Q: The target is chromosomal protein MC1, with this sequence: MATASGKKNFVLLKGNNDTPHVFSSRQPRGAALKAANKGHTNIRLRERGTNRVHVFTGKRERVSLPNNAPSWLAGKNNDGKVWKAVVSKKGVERL

The starting design is a 65-residue minibinder: SLEELIDNMDMSESAEEMYERYMDDVYEQIREEVERRGATSPRERERIMRELLRELRDWLEEQQQ

Co-folded model of the target and the binder:
Amino acid sequence: MATASGKKNFVLLKGNNDTPHVFSSRQPRGAALKAANKGHTNIRLRERGTNRVHVFTGKRERVSLPNNAPSWLAGKNNDGKVWKAVVSKKGVERL
Amino acid sequence: SLEELIDNMDMSESAEEMYERYMDDVYEQIREEVERRGATSPRERERIMRELLRELRDWLEEQQQ
């Protein structure tokens, strides 16, 4: 179900079964980035209310922020780095 | 909640994707910065959170140039 901001809810699947993990985004790629940021690598996302499953692979990397980032964003991270999610679209499946 | 404030931020599509790449660090750092600034009430916590989110949004939009 879309929110007032146009965001949709995507349910992370294990195989073809819903898990409790739900990611909100305007696009499937955005939900996949959120899942990758949590450490998921095999990302299968079903748009709530549909049978359409968006499939991605994902990872997260430790990276440095650009110099013009807000000073508080890196915070007390040991090495001045933050996690950055990376995803690749594999396709769309139907349940 | 912080998630609701972020969800309602007015950002370009590309800036939102950039935010989504970094979101866990953003949440953690905002919580820590609000504590460091010493908010004394729920109203002050929200004011500080909104200020930090404005800085974040502006930075994210600059990255899309």

Where does it sit on the target?

A: Its second helix runs along the target helix bearing Arg29, Leu33, Lys34 and Asn37, and past the strand from Val82 to Ala85. Its second and third helices meet target Trp72 and Leu73, and the third also touches the loop around Pro66. All structures and binding effects here are computed predictions, not measurements.

Q: Each round is compared with the reference, the best design so far. What does E20Q+I30L do to the starting design?

A: Computed binding goes down. In the reference, binder Glu20 hydrogen-bonds to target Ser25 and lies against Gly30, Leu33 and Lys34, while binder Ile30 touches target Trp72. The variant cannot be placed reliably, so its contacts are unknown and neither mutation can be singled out. Both are dropped.

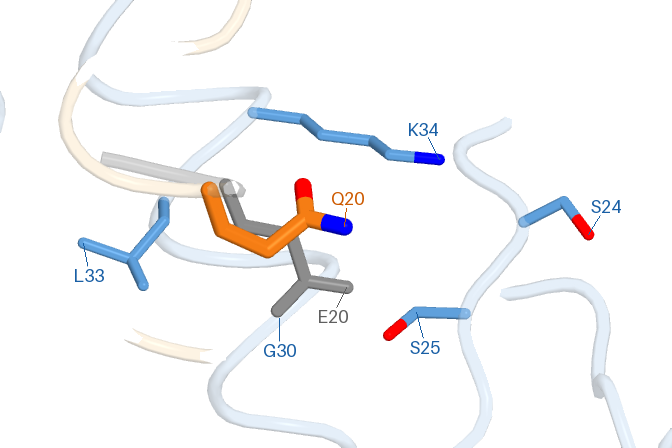
E20Q near target Ser25, Leu33 and Lys34, with the old side chain gray, the new one orange and target residues blue. These views use one predicted model apiece and draw its polar contacts as dashes; the discussion ignores those that don't recur across predictions.

Q: What about R21Y+W59L?

A: It is a far poorer predicted binder and is discarded. Binder Arg21 normally hydrogen-bonds to the backbone of target Ala85, and binder Trp59 spreads across target Leu65, Pro66, Pro70 and Leu73. Leucine probably cannot cover what the broad tryptophan ring does, but the variant has no trustworthy pose, and either mutation could be responsible.

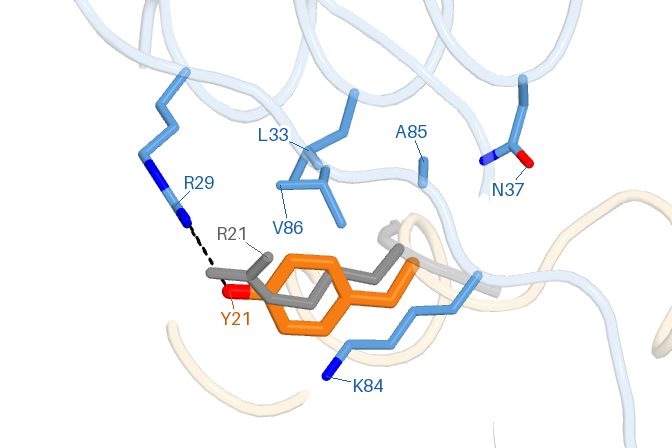
R21Y with target Arg29, Leu33, Asn37 and Ala85.

Q: And Y22Q alone?

A: It is predicted to destabilize the complex greatly, leaving the binder's placement uncertain. Binder Tyr22 rests on target Val82 and Lys84. Its ring likely gives the valine and the lysine's hydrocarbon stem a flat surface that flexible, polar glutamine lacks. Tyrosine stays.

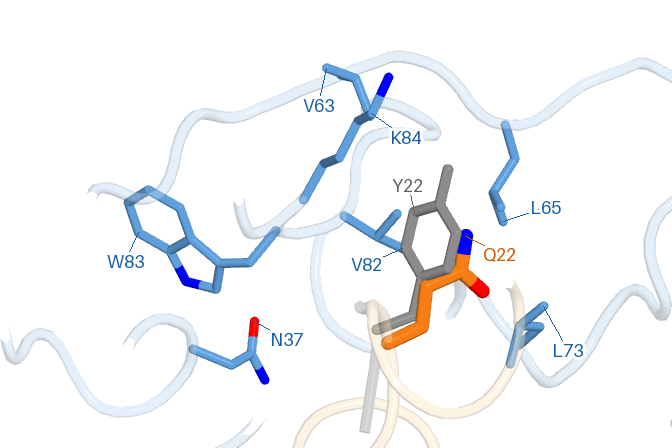
Y22Q with target Val82, Trp83 and Lys84.

Q: How does E20Q+L52M fare?

A: Computed binding goes down, so the reference stands. Binder Leu52, in the third helix, touches target Trp72, but no dependable pose shows what methionine does there. Both pairs containing E20Q have lost ground, which casts suspicion on that mutation without isolating it.

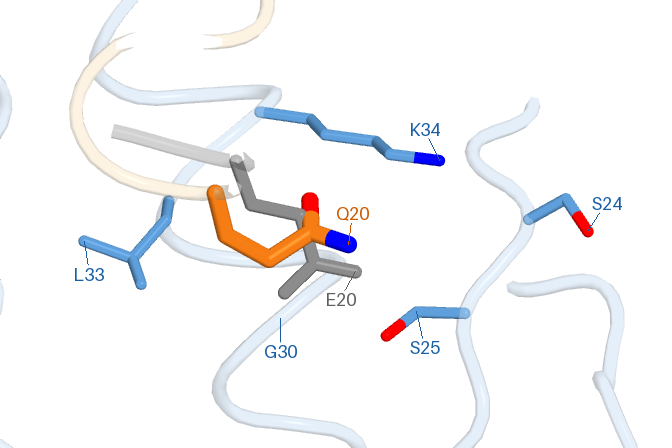
E20Q beside target Ser25, Gly30, Leu33 and Lys34.

Q: What happens with Q29A?

A: Computed binding goes up sharply, and this becomes the reference. Binder Gln29 lay against target Trp72, Leu73 and Ala74 and hydrogen-bonded to the Gly75 backbone. Alanine gives up that bond and nestles against target Trp72, Leu73 and Lys76. Binder Asp25 gains a salt bridge to target Lys76, and binder Met18 and Tyr22 reach target Pro66, although binder Trp59 and Gln63 lose hydrogen bonds to target Asn68. A small, helix-favoring side chain plausibly lets the surfaces settle closer.

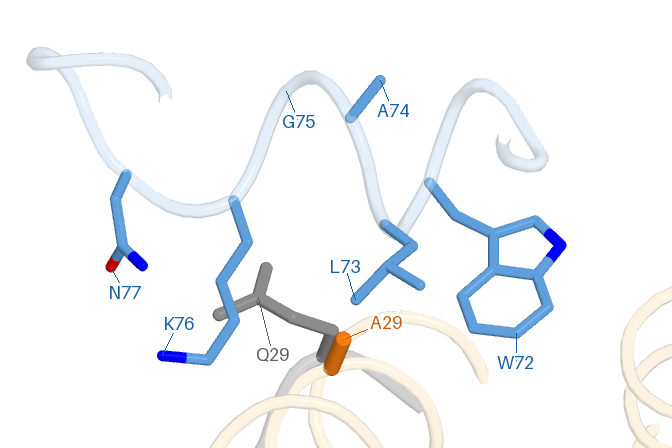
Q29A with target Trp72, Leu73, Gly75 and Lys76.

Q: With Ala29 in the binder, what does R21Q+I30M do?

A: Predicted binding is about level, and neither is kept. Binder Gln21 removes a positive charge near target Arg29 and preserves the backbone-to-backbone bond with target Ala85. Binder Met30 touches target Trp72 as isoleucine did, while binder Asp25 loses a hydrogen bond to target Asn77. The effects may be small or may cancel.

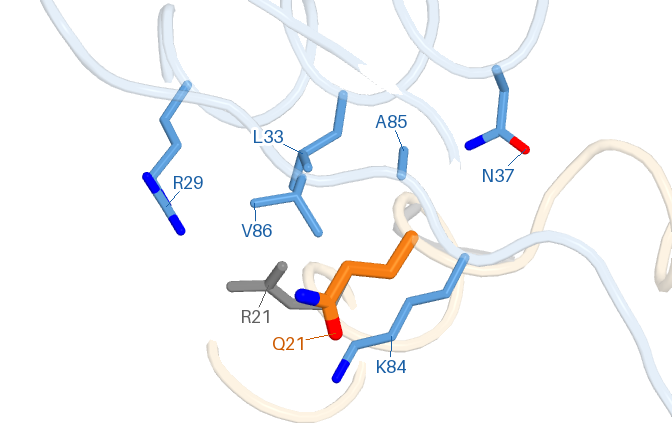
R21Q with target Arg29, Leu33, Lys84 and Ala85.

Q: And E20L+R21Q?

A: This is a better predicted binder, and both mutations join Q29A in the reference. Binder Leu20 gives up glutamate's hydrogen bond to target Ser25, still lies on Gly30, Leu33 and Lys34, and adds a backbone hydrogen bond to target Asn37. Binder Gln21 again relieves the like-charge pairing, though binder Glu16 loses its salt bridge to target Lys7. Leucine may suit this largely hydrocarbon patch better than glutamate or glutamine. The previous round hints that E20L matters more, but neither mutation is tested alone.

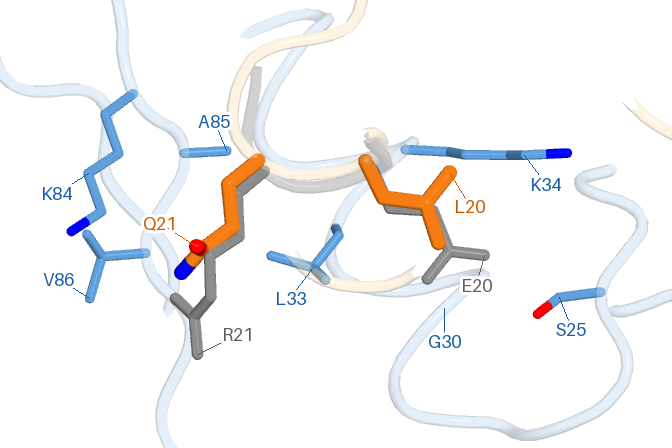
E20L+R21Q with target Gly30, Leu33, Lys34 and Ala85.

Q: What comes of S12P+L56A?

A: Computed binding falls steeply, and the pair is rejected. Binder position 12, in a loop, has no lasting target contact with either residue. Binder Ala56 still touches target Trp72, with less side chain to offer than leucine. Binder Met18 loses contact with target Pro66, and binder Asp25 no longer rests against target Lys76. This round cannot apportion the loss.

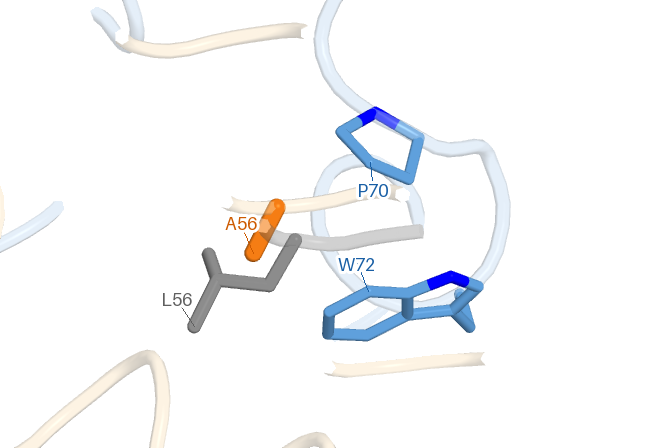
L56A with target Pro70 and Trp72.

Q: How about V26I?

A: Computed binding barely moves, so valine stays. Either side chain at binder position 26 touches target Leu73, suggesting room for an extra carbon but little reward for it. A salt bridge appears between binder Asp24 and target Lys38 without evident benefit.

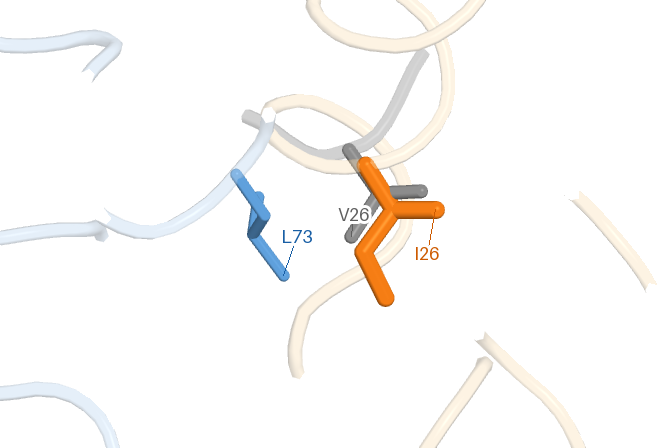
V26I beside target Leu73.

Q: What does E28D+E35A do?

A: It is a comparable predicted binder and is not adopted. Binder Glu28 forms a salt bridge with target Lys76, which the shorter aspartate only grazes, and binder Gln63 loses contact with target Pro66. Binder position 35 has no regular target partner either way. The bridge seems dispensable, perhaps because binder Asp25 also pairs with that lysine.

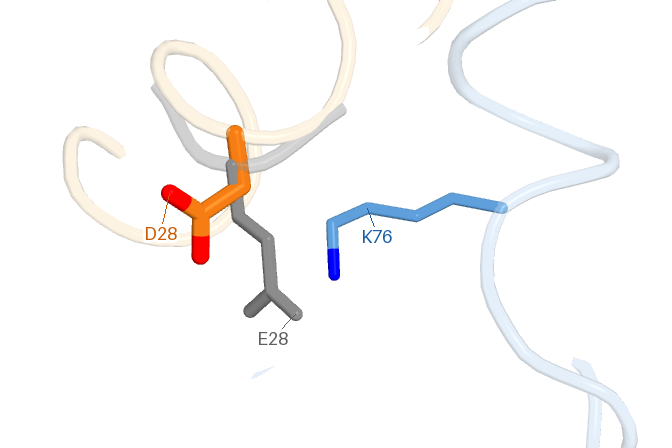
E28D beside target Lys76.

Q: And E4D+L56A?

A: The pair is predicted to destabilize the complex and is dropped. Binder position 4, in the first helix, makes no persistent target contact before or after. Shrinking binder Leu56 beside target Trp72 is the likelier cause, though unproven here. New packing between binder Asp7 and target Lys7 does not compensate.

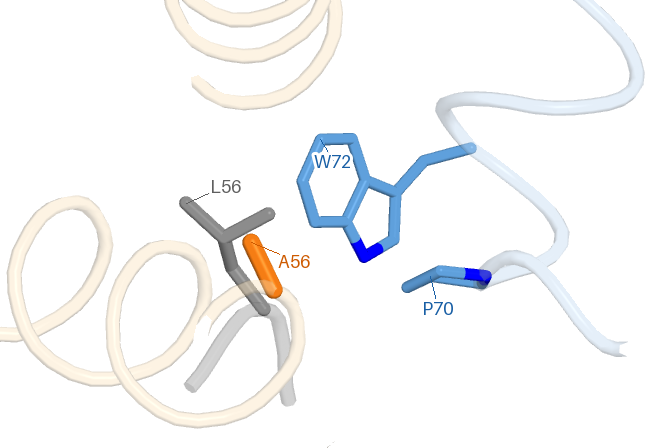
L56A near target Pro70 and Trp72.

Q: What is the effect of E33D?

A: Predicted binding is essentially unchanged. Binder Asp33 touches target Trp72 just as glutamate did, so the longer side chain appears unnecessary there. The reference keeps glutamate.

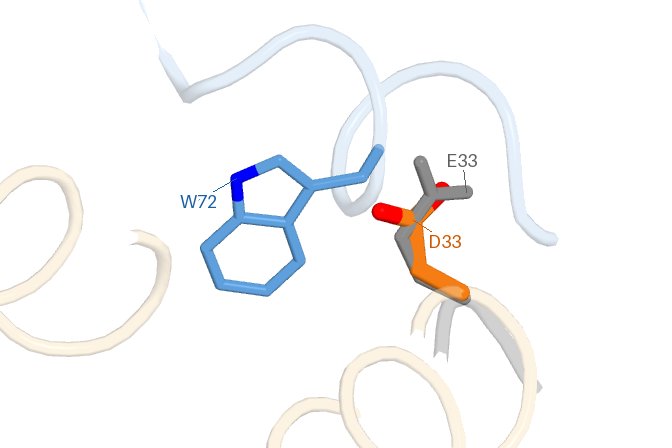
E33D beside target Trp72.

Q: What does L56A do by itself?

A: It makes a poorer predicted binder, so leucine stays. Alanine still reaches target Trp72, but probably covers the ring less fully or supports the binder's helices less well. Binder Glu16 loses its salt bridge to target Arg26, and binder Asp25 its packing against target Lys76. A new bridge from binder Glu3 to target Lys34 does not rescue it. L56A alone could therefore account for the E4D+L56A result.

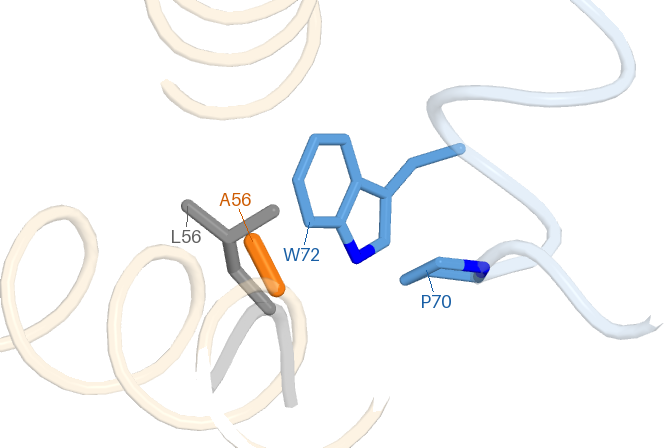
L56A alongside target Pro70 and Trp72.

Q: How does S12P+E28D compare?

A: Computed binding holds about steady, and the reference is unchanged. Binder Pro12 makes no sustained target contact, and binder Asp28 again trades the salt bridge for a glancing touch on target Lys76. Proline is tolerated here, and the contacts do not clearly explain why S12P+L56A suffers more than L56A alone.

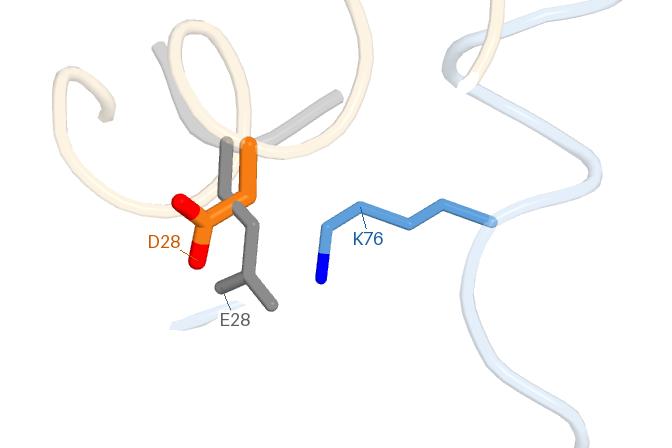
E28D near target Lys76.

Q: What about M11G?

A: It is predicted to destabilize the complex severely and is rejected. Neither residue at this binder loop position holds a target contact, so direct interactions do not explain the result. Elsewhere, binder Met18 and Trp59 lose packing on target Pro66 and Leu65, respectively, while binder Asp24 gains a salt bridge to target Arg60. Glycine may loosen the loop or remove support within the binder's fold.

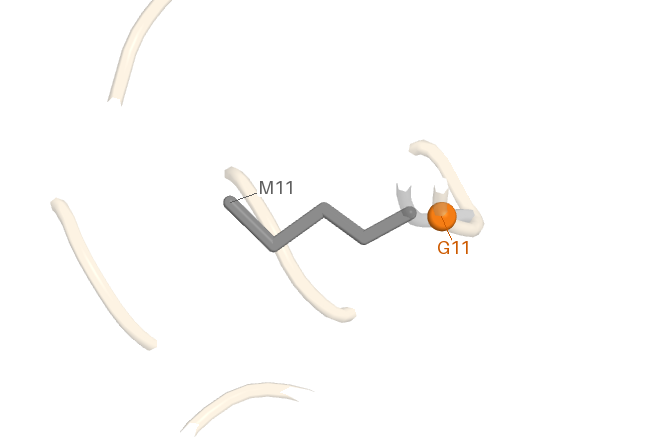
M11G, with no target residue near enough to be drawn.

Q: And S12P+V26I?

A: There is no appreciable change in predicted binding, and neither is carried forward. Binder Pro12 has no stable target partner, and binder Ile26 keeps valine's contact with target Leu73. This agrees with V26I alone and with S12P+E28D.

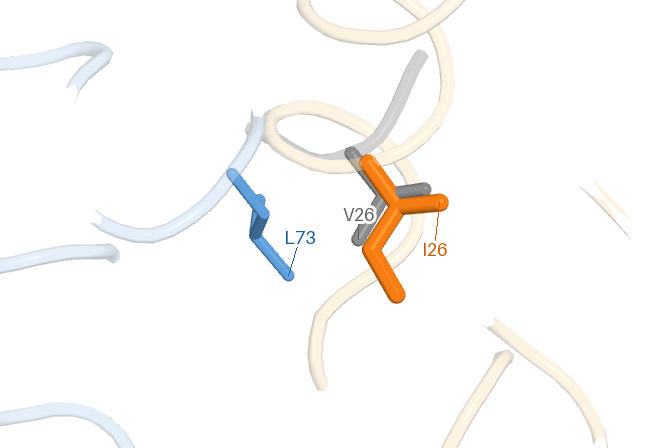
V26I near target Leu73.

Q: What happens with E17K+A29L?

A: Computed binding goes down a long way, and both are discarded. Binder Glu17 formed a salt bridge with target Arg29 and touched Leu33, whereas lysine puts a like charge beside that arginine. Binder Leu29 keeps target Trp72 and Leu73 but loses Lys76, and binder Asp25 loses both its bridge to target Lys76 and its contact with Val82. Charge repulsion and renewed bulk at binder position 29 are both plausible causes, and this round cannot separate them.

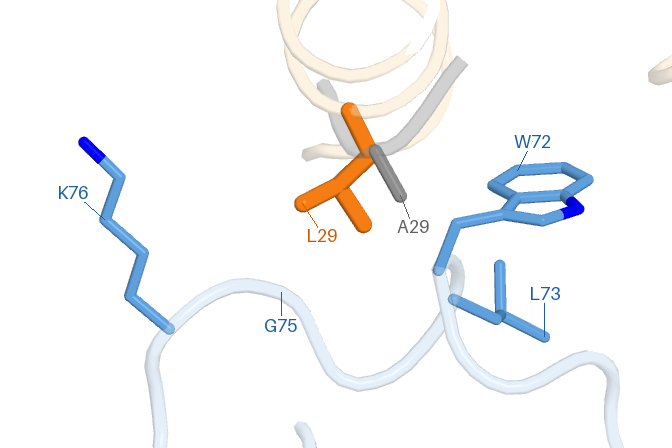
A29L with target Trp72, Leu73, Gly75 and Lys76.

Q: How does D24N fare?

A: It is about as good a predicted binder as the reference, which stays. Binder Asn24 keeps aspartate's contact with target Asn37 and adds a hydrogen bond to its backbone. The negative charge appears optional here.

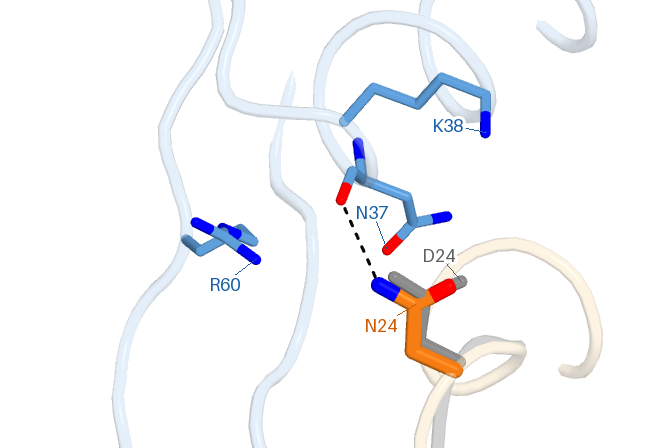
D24N with target Asn37, Lys38 and Arg60.

Q: Which design is best overall?

A: The one carrying E20L+R21Q+Q29A, a far better predicted binder than the start, with a confidently modelled interface. Its sequence is: SLEELIDNMDMSESAEEMYLQYMDDVYEAIREEVERRGATSPRERERIMRELLRELRDWLEEQQQ

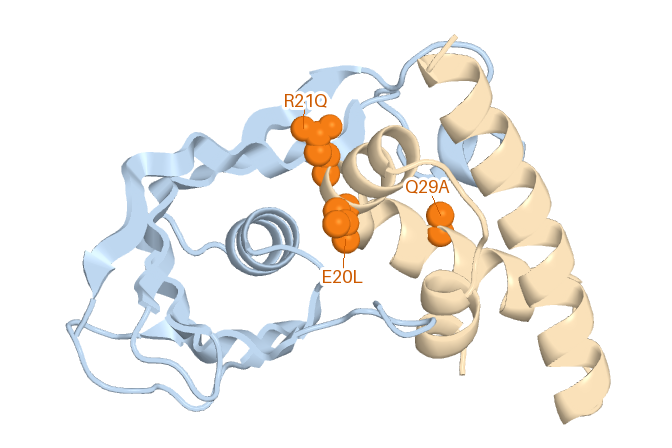
The whole final complex, with the target pale blue, the binder pale orange and the side chains of E20L+R21Q+Q29A as orange spheres.

Q: What does this target want from a binder?

A: The predictions favor a small residue at binder position 29, tucked against target Trp72, Leu73 and Lys76, with substantial hydrophobic side chains nearby. Single mutations support binder Ala29, along with Leu56 against target Trp72 and the binder's aromatic Tyr22 against target Val82 and Lys84. Evidence for the binder's broad Trp59, nonpolar Leu20 and neutral Gln21 comes only from paired mutations.

Around these, the modelled interface sets binder acids against target bases, notably binder Glu17 with target Arg29 and binder Asp25 with target Lys76. Binder positions 24, 26, 28 and 33 accept conservative changes without predicted gain. The predictions argue against shrinking binder Leu56, replacing Tyr22 with glutamine or turning the loop's Met11 into glycine, and, less certainly, against bulk at binder position 29 or a positive charge at position 17.